# Designing a minibinder for a single-stranded DNA-binding protein

The target is a single-stranded DNA-binding protein from Streptomycetaceae, or possibly one domain of it. The binding site lies mostly on its β-strands, with a few loop residues alongside.

Target sequence: MNETVLCVVGNVATRPVYRELPNGPSARFRLAVTARYWDREKNVWTDGHTNFFTVWANRQLAVNVAASVEVGQPLVVQGRLKVRTEMREGQQQAWASADIDAVTIGHDLTRGTAAFRRSAKPETPARAETRPEPQWETPPPSEPDAQQDPETVLVT

The binder has 68 residues and meets the target through its first and third helices.

Starting binder sequence: NLHQFLEFVDDLEEQAEDPEIKAALKALKKKMRKKGSISDKDFNRFYREYMQSRKNPEAYLKMLKKFQ

Backbone model:
């Protein structure tokens, strides 16, 4: 529909809280996103405003977050932004909070290295794991989307 | 901005296991609510000092008490 999709880069600020909910696994953590700018007088990078996002992960992503994400780690998070406005009891002023329903989470490799481990479940097939990954070294396909040939392209 | 700071500290208090650290975080929240605001500079400084000290309970506690 009309959801706001964003991609943010920041650091994990709180330990992920993992829960097994009736509708599946869930994980939540805070991500600190600090704007940085070059200070020309001091010739250094300077921190600006920091936004905190609450990042929500569900199902397999939640499991992987709980196993992989720790405070301080640099992340890239893509997902759907929700801004919640809450009225505090007894107050006339609303509070705003920023939540991200995460679709994809990854470690920011501009800031370090990461060891990848493929998610595995007890499932039927192990055979796919024995195949080498197809690669960008492979020559381009000879034809974009045509089923070639030869003589069978009858109509059009 | 104070709201984001208080939410962050609230999460830290909930996750802390050391009772002295919990108490220091609670006191920090109370002090900052009384102050009523926090600058971006102070917020960034708190976050940086937290990240530097969080794995050492003695250093973390000292930072929390001194930040005020």

Binding was never measured, so every structure and outcome here is a computed prediction. Each trial changes the running best binder and is judged against it.

## The aromatic and charged contacts of helices 1 and 3

Problem 1. Binder Y47, in helix 3, rests against target A13 and A32. What does Y47W do?

Solution. The design is predicted to bind far more tightly and becomes the running best. W47 keeps both alanine contacts and also reaches target N11 and F52. The gain may come from covering more of this patch, from removing the tyrosine hydroxyl, or from both.

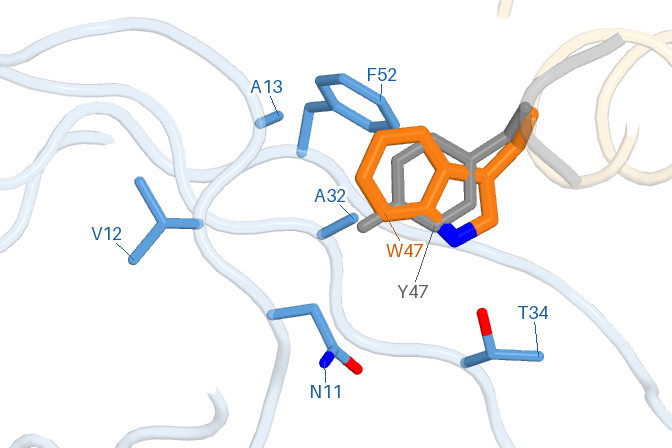
Y47W, with the old side chain in gray, the new one in orange, and target residues including N11, A13, A32 and F52 in blue. Only one of the repeated predictions is pictured each time, with dashes for its possible hydrogen bonds; the text follows the consensus of the predictions, so the two can differ.

Problem 2. Binder E7, in helix 1, forms a salt bridge with target R30 and a hydrogen bond to target S97, but lies near the like charge of target E86. How does E7F fare?

Solution. Predicted binding hardly moves, so E7 stays. F7 lies against target E86, R88, W95 and S97, while binder D10, D11 and E14 pick up contacts with target R88. These gains plausibly offset the glutamate's lost polar bonds.

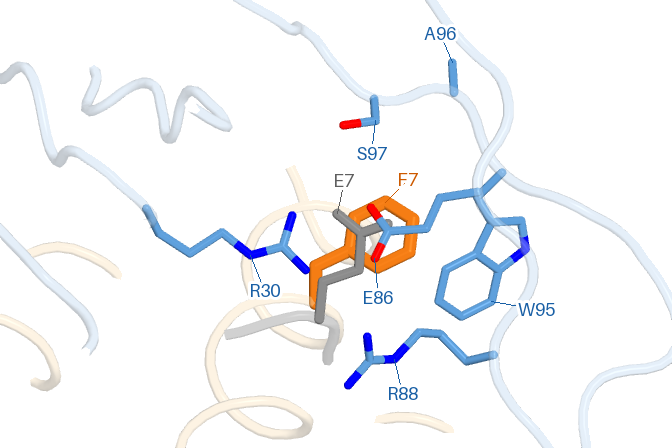
E7F beside target R30, E86, R88, W95 and S97.

Problem 3. Binder Y50, in helix 3, leans on target V71. What follows from Y50V?

Solution. The change is expected to hurt and is dropped. V50 makes no lasting target contact, although binder M51 now touches target V71. Valine is probably too short to span the gap that the ring crosses.

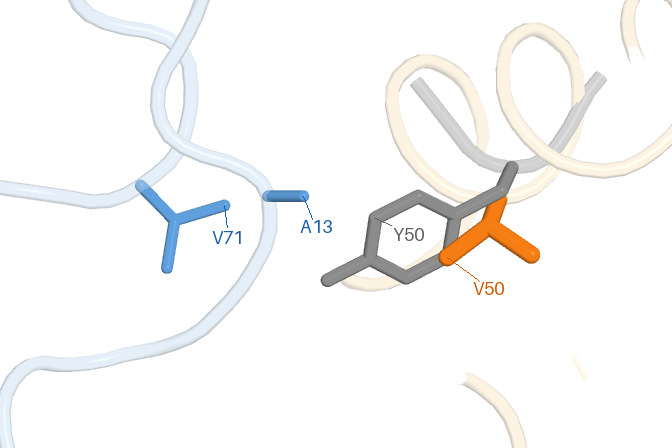
Y50V with target A13 and V71.

Problem 4. Binder W47 covers target N11, A13, A32 and F52, while binder R54 touches target V71 and hydrogen-bonds to its backbone. What is the effect of W47N/R54Q?

Solution. The calculation has no clear preference, and the running best stands. N47 touches only target F52, and Q54 meets target V71 without the hydrogen bond. Binder M51, however, takes over target N11 and A13, which may compensate for the missing ring.

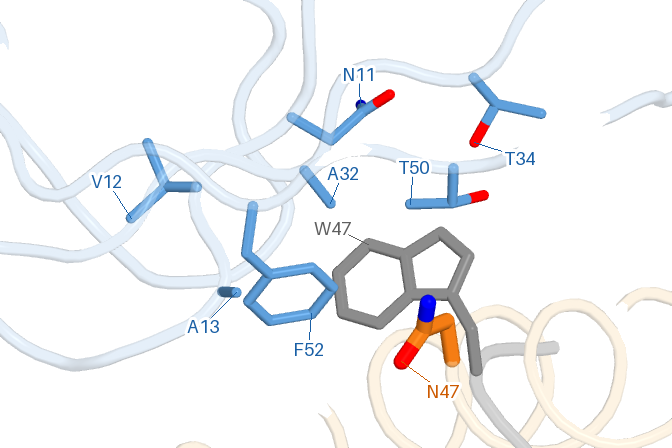
W47N among target N11, A13, A32 and F52.

Problem 5. Binder F8, in helix 1, sits on target A13, T14 and F52. Binder D40, in helix 3, touches and hydrogen-bonds to target H49. How does F8Y/D40I compare?

Solution. The pair is predicted to bind much more weakly and is discarded. Y8 keeps the ring's contacts and adds a hydrogen bond to the backbone of target A13. I40 touches target G48 and H49 without a hydrogen bond, and binder M51 replaces Y50 against target V71. Burying a hydroxyl or losing the aspartate's bond could be costly, but this trial cannot separate the two.

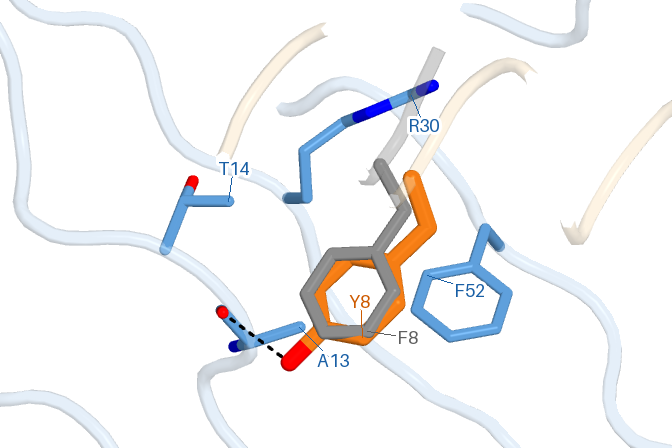
F8Y with target A13, T14, R30 and F52.

Problem 6. Binder L12, in helix 1, only grazes target A13 and T14. What happens with L12Q?

Solution. It is strongly disfavored by the calculation, so L12 remains. Q12 grazes the same residues. Elsewhere, binder R48 loses a salt bridge with target D47, while binder N1 and F43 gain contacts with target H49 and T50, respectively. These shifts do not readily explain so large an effect. Perhaps leucine supports the binder's hydrophobic core in a way that polar glutamine cannot.

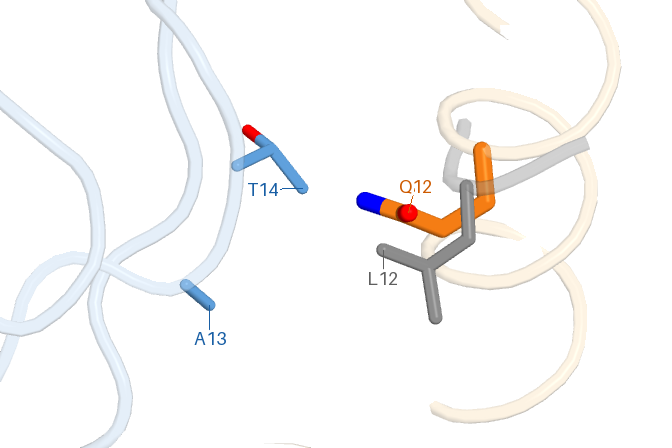
L12Q near target A13 and T14.

Problem 7. Binder W47 contacts target N11, A13, A32 and F52, and binder M51, a helical turn away, touches target G72. What does W47F/M51L do?

Solution. The pair is expected to enhance affinity, and both changes enter the running best. Each new residue keeps its predecessor's partners, and binder F43 gains contact with target T50. A smaller ring and a less flexible aliphatic chain may fit more easily, though neither change can be credited alone.

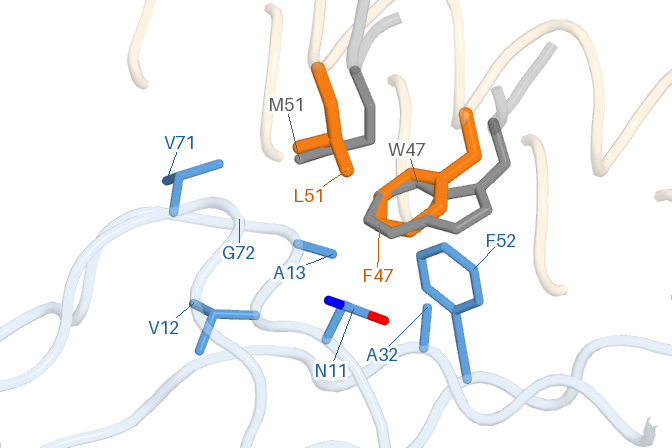
W47F/M51L with target N11, A13, A32, F52 and G72.

## The patch around target F52 and the scaffold behind the interface

Problem 8. Binder K26, in helix 2, has no persistent contact with the target. Does K26R alter predicted binding?

Solution. It makes little difference and is not kept. Arginine preserves the positive charge and likewise finds no target partner.

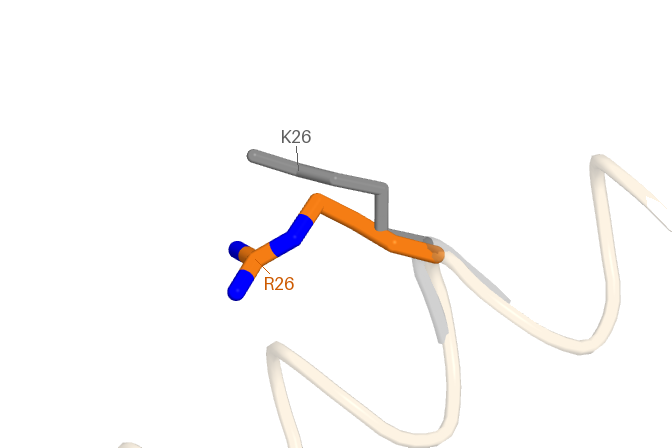
K26R, with no target residue near enough to draw.

Problem 9. Binder D40 touches target G48 and H49, hydrogen-bonding to the latter, and binder F47 covers target N11, A13, A32 and F52. What comes of D40N/F47Y?

Solution. The pair is expected to reduce affinity sharply, and neither change is kept. N40 still bonds to target H49 but leaves G48. Y47 bonds to the backbone of target V12 and retains the alanines, but loses target N11 and F52. Binder F43 and L51 also lose target T50 and G72, respectively. The hydroxyl may pull the ring out of place, consistent with trial 1, but losing the charge of binder D40 could matter too.

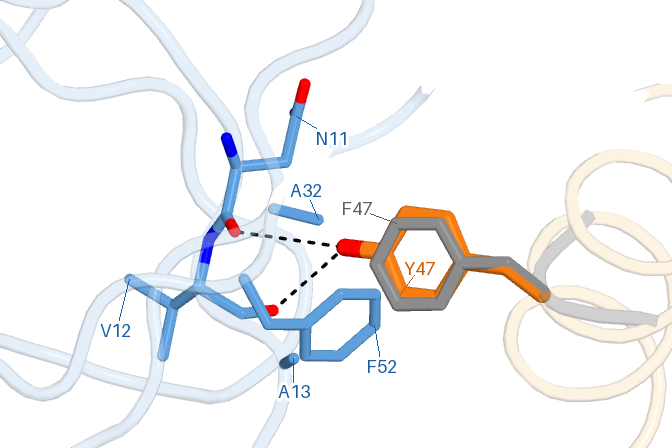
F47Y with target N11, V12, A13, A32 and F52.

Problem 10. The ring of binder F8 spans target A13, T14 and F52. How does F8L fare?

Solution. This design is predicted to bind more weakly, so F8 stays. L8 reaches only target F52. Leucine is also hydrophobic, but apparently lacks the breadth to cover the neighboring target loop as well.

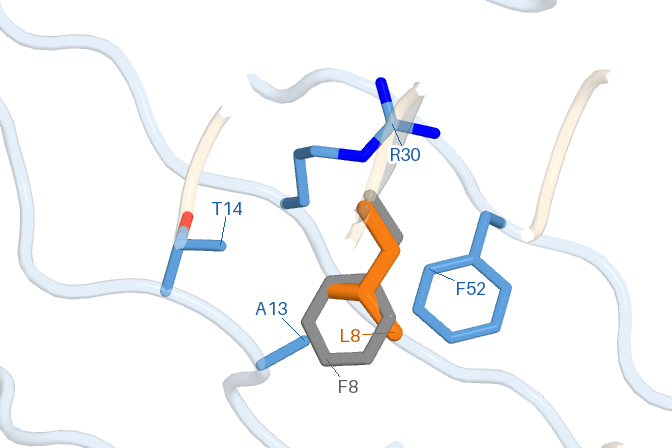
F8L beside target A13, T14, R30 and F52.

Problem 11. Neither binder K34, in helix 2, nor binder E58, in helix 4, consistently touches the target. What does K34R/E58K do?

Solution. Expected affinity is about the same, and the running best is unchanged. Neither new side chain engages the target, which probably explains why even a charge reversal is tolerated.

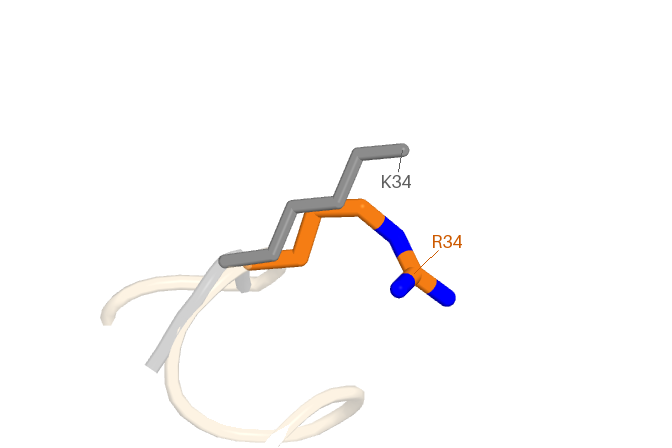
K34R, with no target residue within drawing range.

Problem 12. Binder K62, in helix 4, lacks a regular target partner. What is the effect of K62A?

Solution. The change is neither favored nor disfavored by the calculation and is set aside. A62 also has no partner, suggesting that the long, charged side chain adds little to the interface.

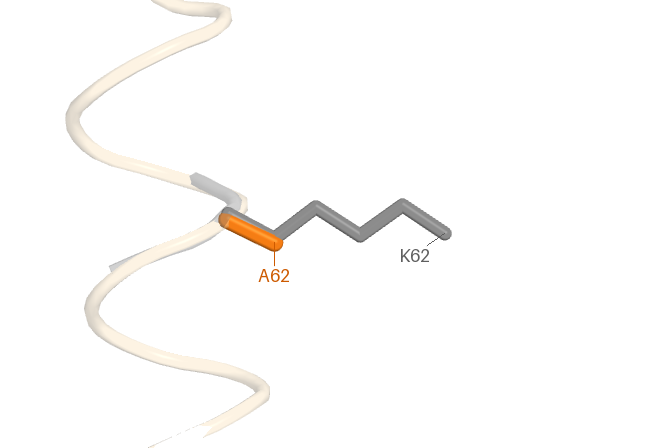
K62A, with no target residue close enough to show.

Problem 13. Binder I21, in helix 2, makes no stable target contact. How does I21V compare?

Solution. The two designs are predicted to bind about equally, so I21 stays. V21 is also off the interface, and the fold seems to tolerate a slightly smaller branched side chain.

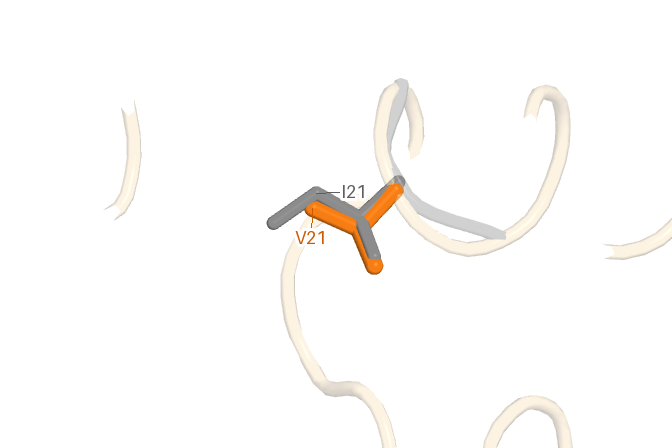
I21V, with no target residue nearby to display.

## The contact helices and the binder's tail

Problem 14. Binder H3 touches and hydrogen-bonds to target W95, while binder E7 pairs with target R30 and bonds to target S97. What follows from H3F/E7R?

Solution. Computed binding is essentially level, and the pair is not adopted. F3 rests on target W95 without the hydrogen bond. R7 keeps the bond to target S97 and forms a salt bridge with target E86, but presses against positively charged target R30. Binder D11 loses its salt bridge to target R28 and its packing against R30. With both charges present on this part of the target, gains and losses may cancel.

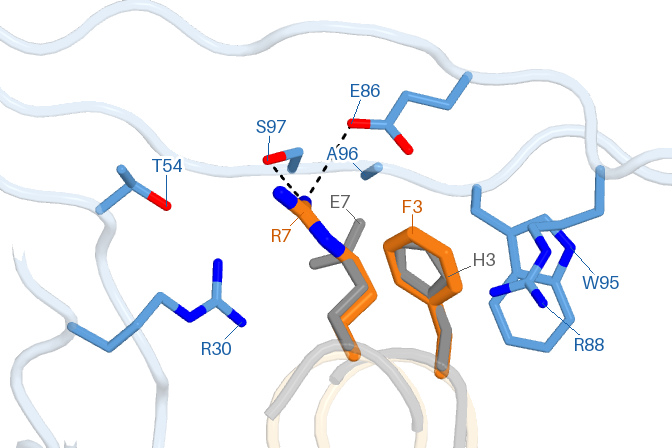
H3F/E7R with target R30, E86, W95 and S97.

Problem 15. Binder R54, in helix 3, lies against target V71 and hydrogen-bonds to its backbone. What does R54F do?

Solution. It is expected neither to help nor to hurt, and R54 remains. F54 keeps the contact without the bond. Glutamine does likewise in trial 4, suggesting that this hydrogen bond is dispensable.

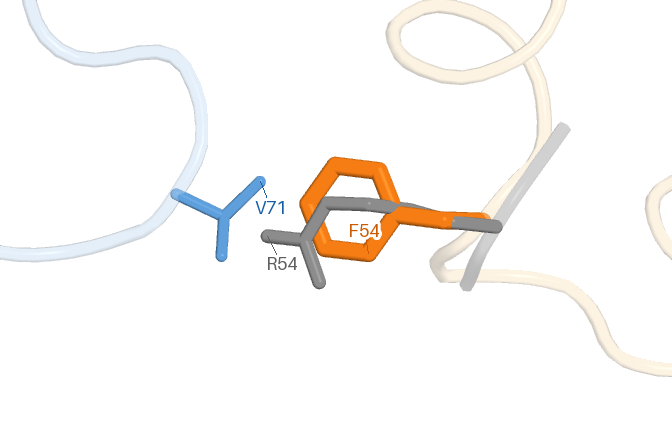
R54F next to target V71.

Problem 16. Binder Q68, at the C-terminus, has no sustained contact with the target. How does Q68L fare?

Solution. Predicted affinity stays about where it is, and the change is not carried forward. L68 does not settle on the target either, so its hydrophobic surface presumably goes unused.

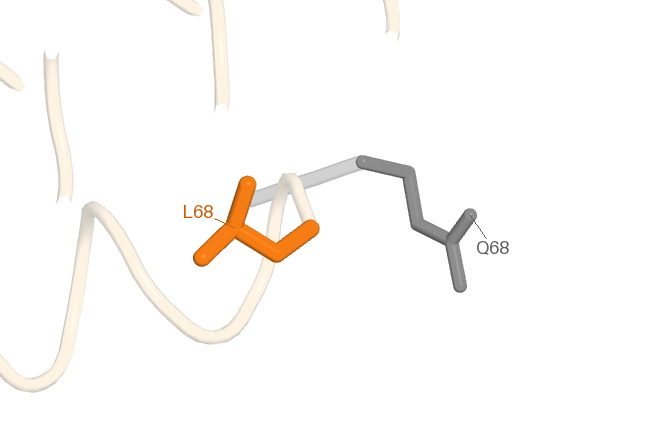
Q68L, with no target residue close enough to appear.

Problem 17. Binder F43, in helix 3, sits against target T50 and F52. What happens with F43L?

Solution. The change is favored by the calculation and joins the running best. L43 touches the same target residues, so the contacts alone do not explain the gain. Leucine may simply fit this space more comfortably than a rigid ring.

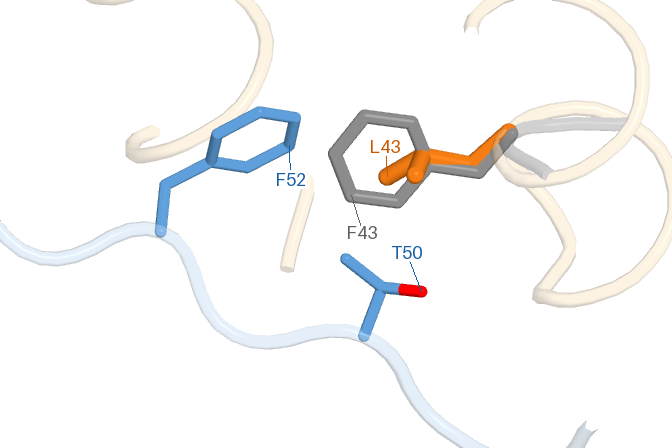
F43L with target T50 and F52.

## The whole interface

The best design overall carries F43L/Y47F/M51L relative to the start and is predicted to bind far more tightly, with a confidently modelled interface.

Final binder sequence: NLHQFLEFVDDLEEQAEDPEIKAALKALKKKMRKKGSISDKDLNRFFREYLQSRKNPEAYLKMLKKFQ

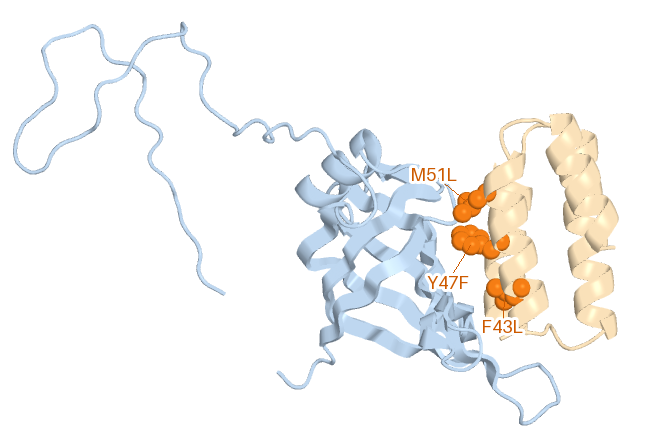
The final complex, with the target in pale blue, the binder in pale orange and the side chains that differ from the start as orange spheres.

The predictions favor a binder that covers the target patch around A13, A32 and F52 with well-fitted hydrophobic side chains. That means phenylalanine at binder position 8, leucine at 43, and phenylalanine or tryptophan at 47, with F47 favored in combination with L51. Binder position 50 appears to need tyrosine's reach toward target V71, and position 12 does much better with leucine than glutamine despite its faint target contact.

Polar contacts surround this patch in the model. Binder D11 pairs with target R28 and R30, binder D40 bonds to target H49, and binder Q4, Q15 and N44 bond to the target backbone, though none of these is tested alone. Binder positions 3, 7 and 54 tolerate quite different chemistry, and the changes tried away from the interface make little difference.

The predictions argue against shrinking the rings at binder positions 8 and 50 or making position 12 polar. They also disfavor tyrosine at 47 and, on the evidence of paired changes only, suggest caution with tyrosine at 8 or replacing the aspartate at 40.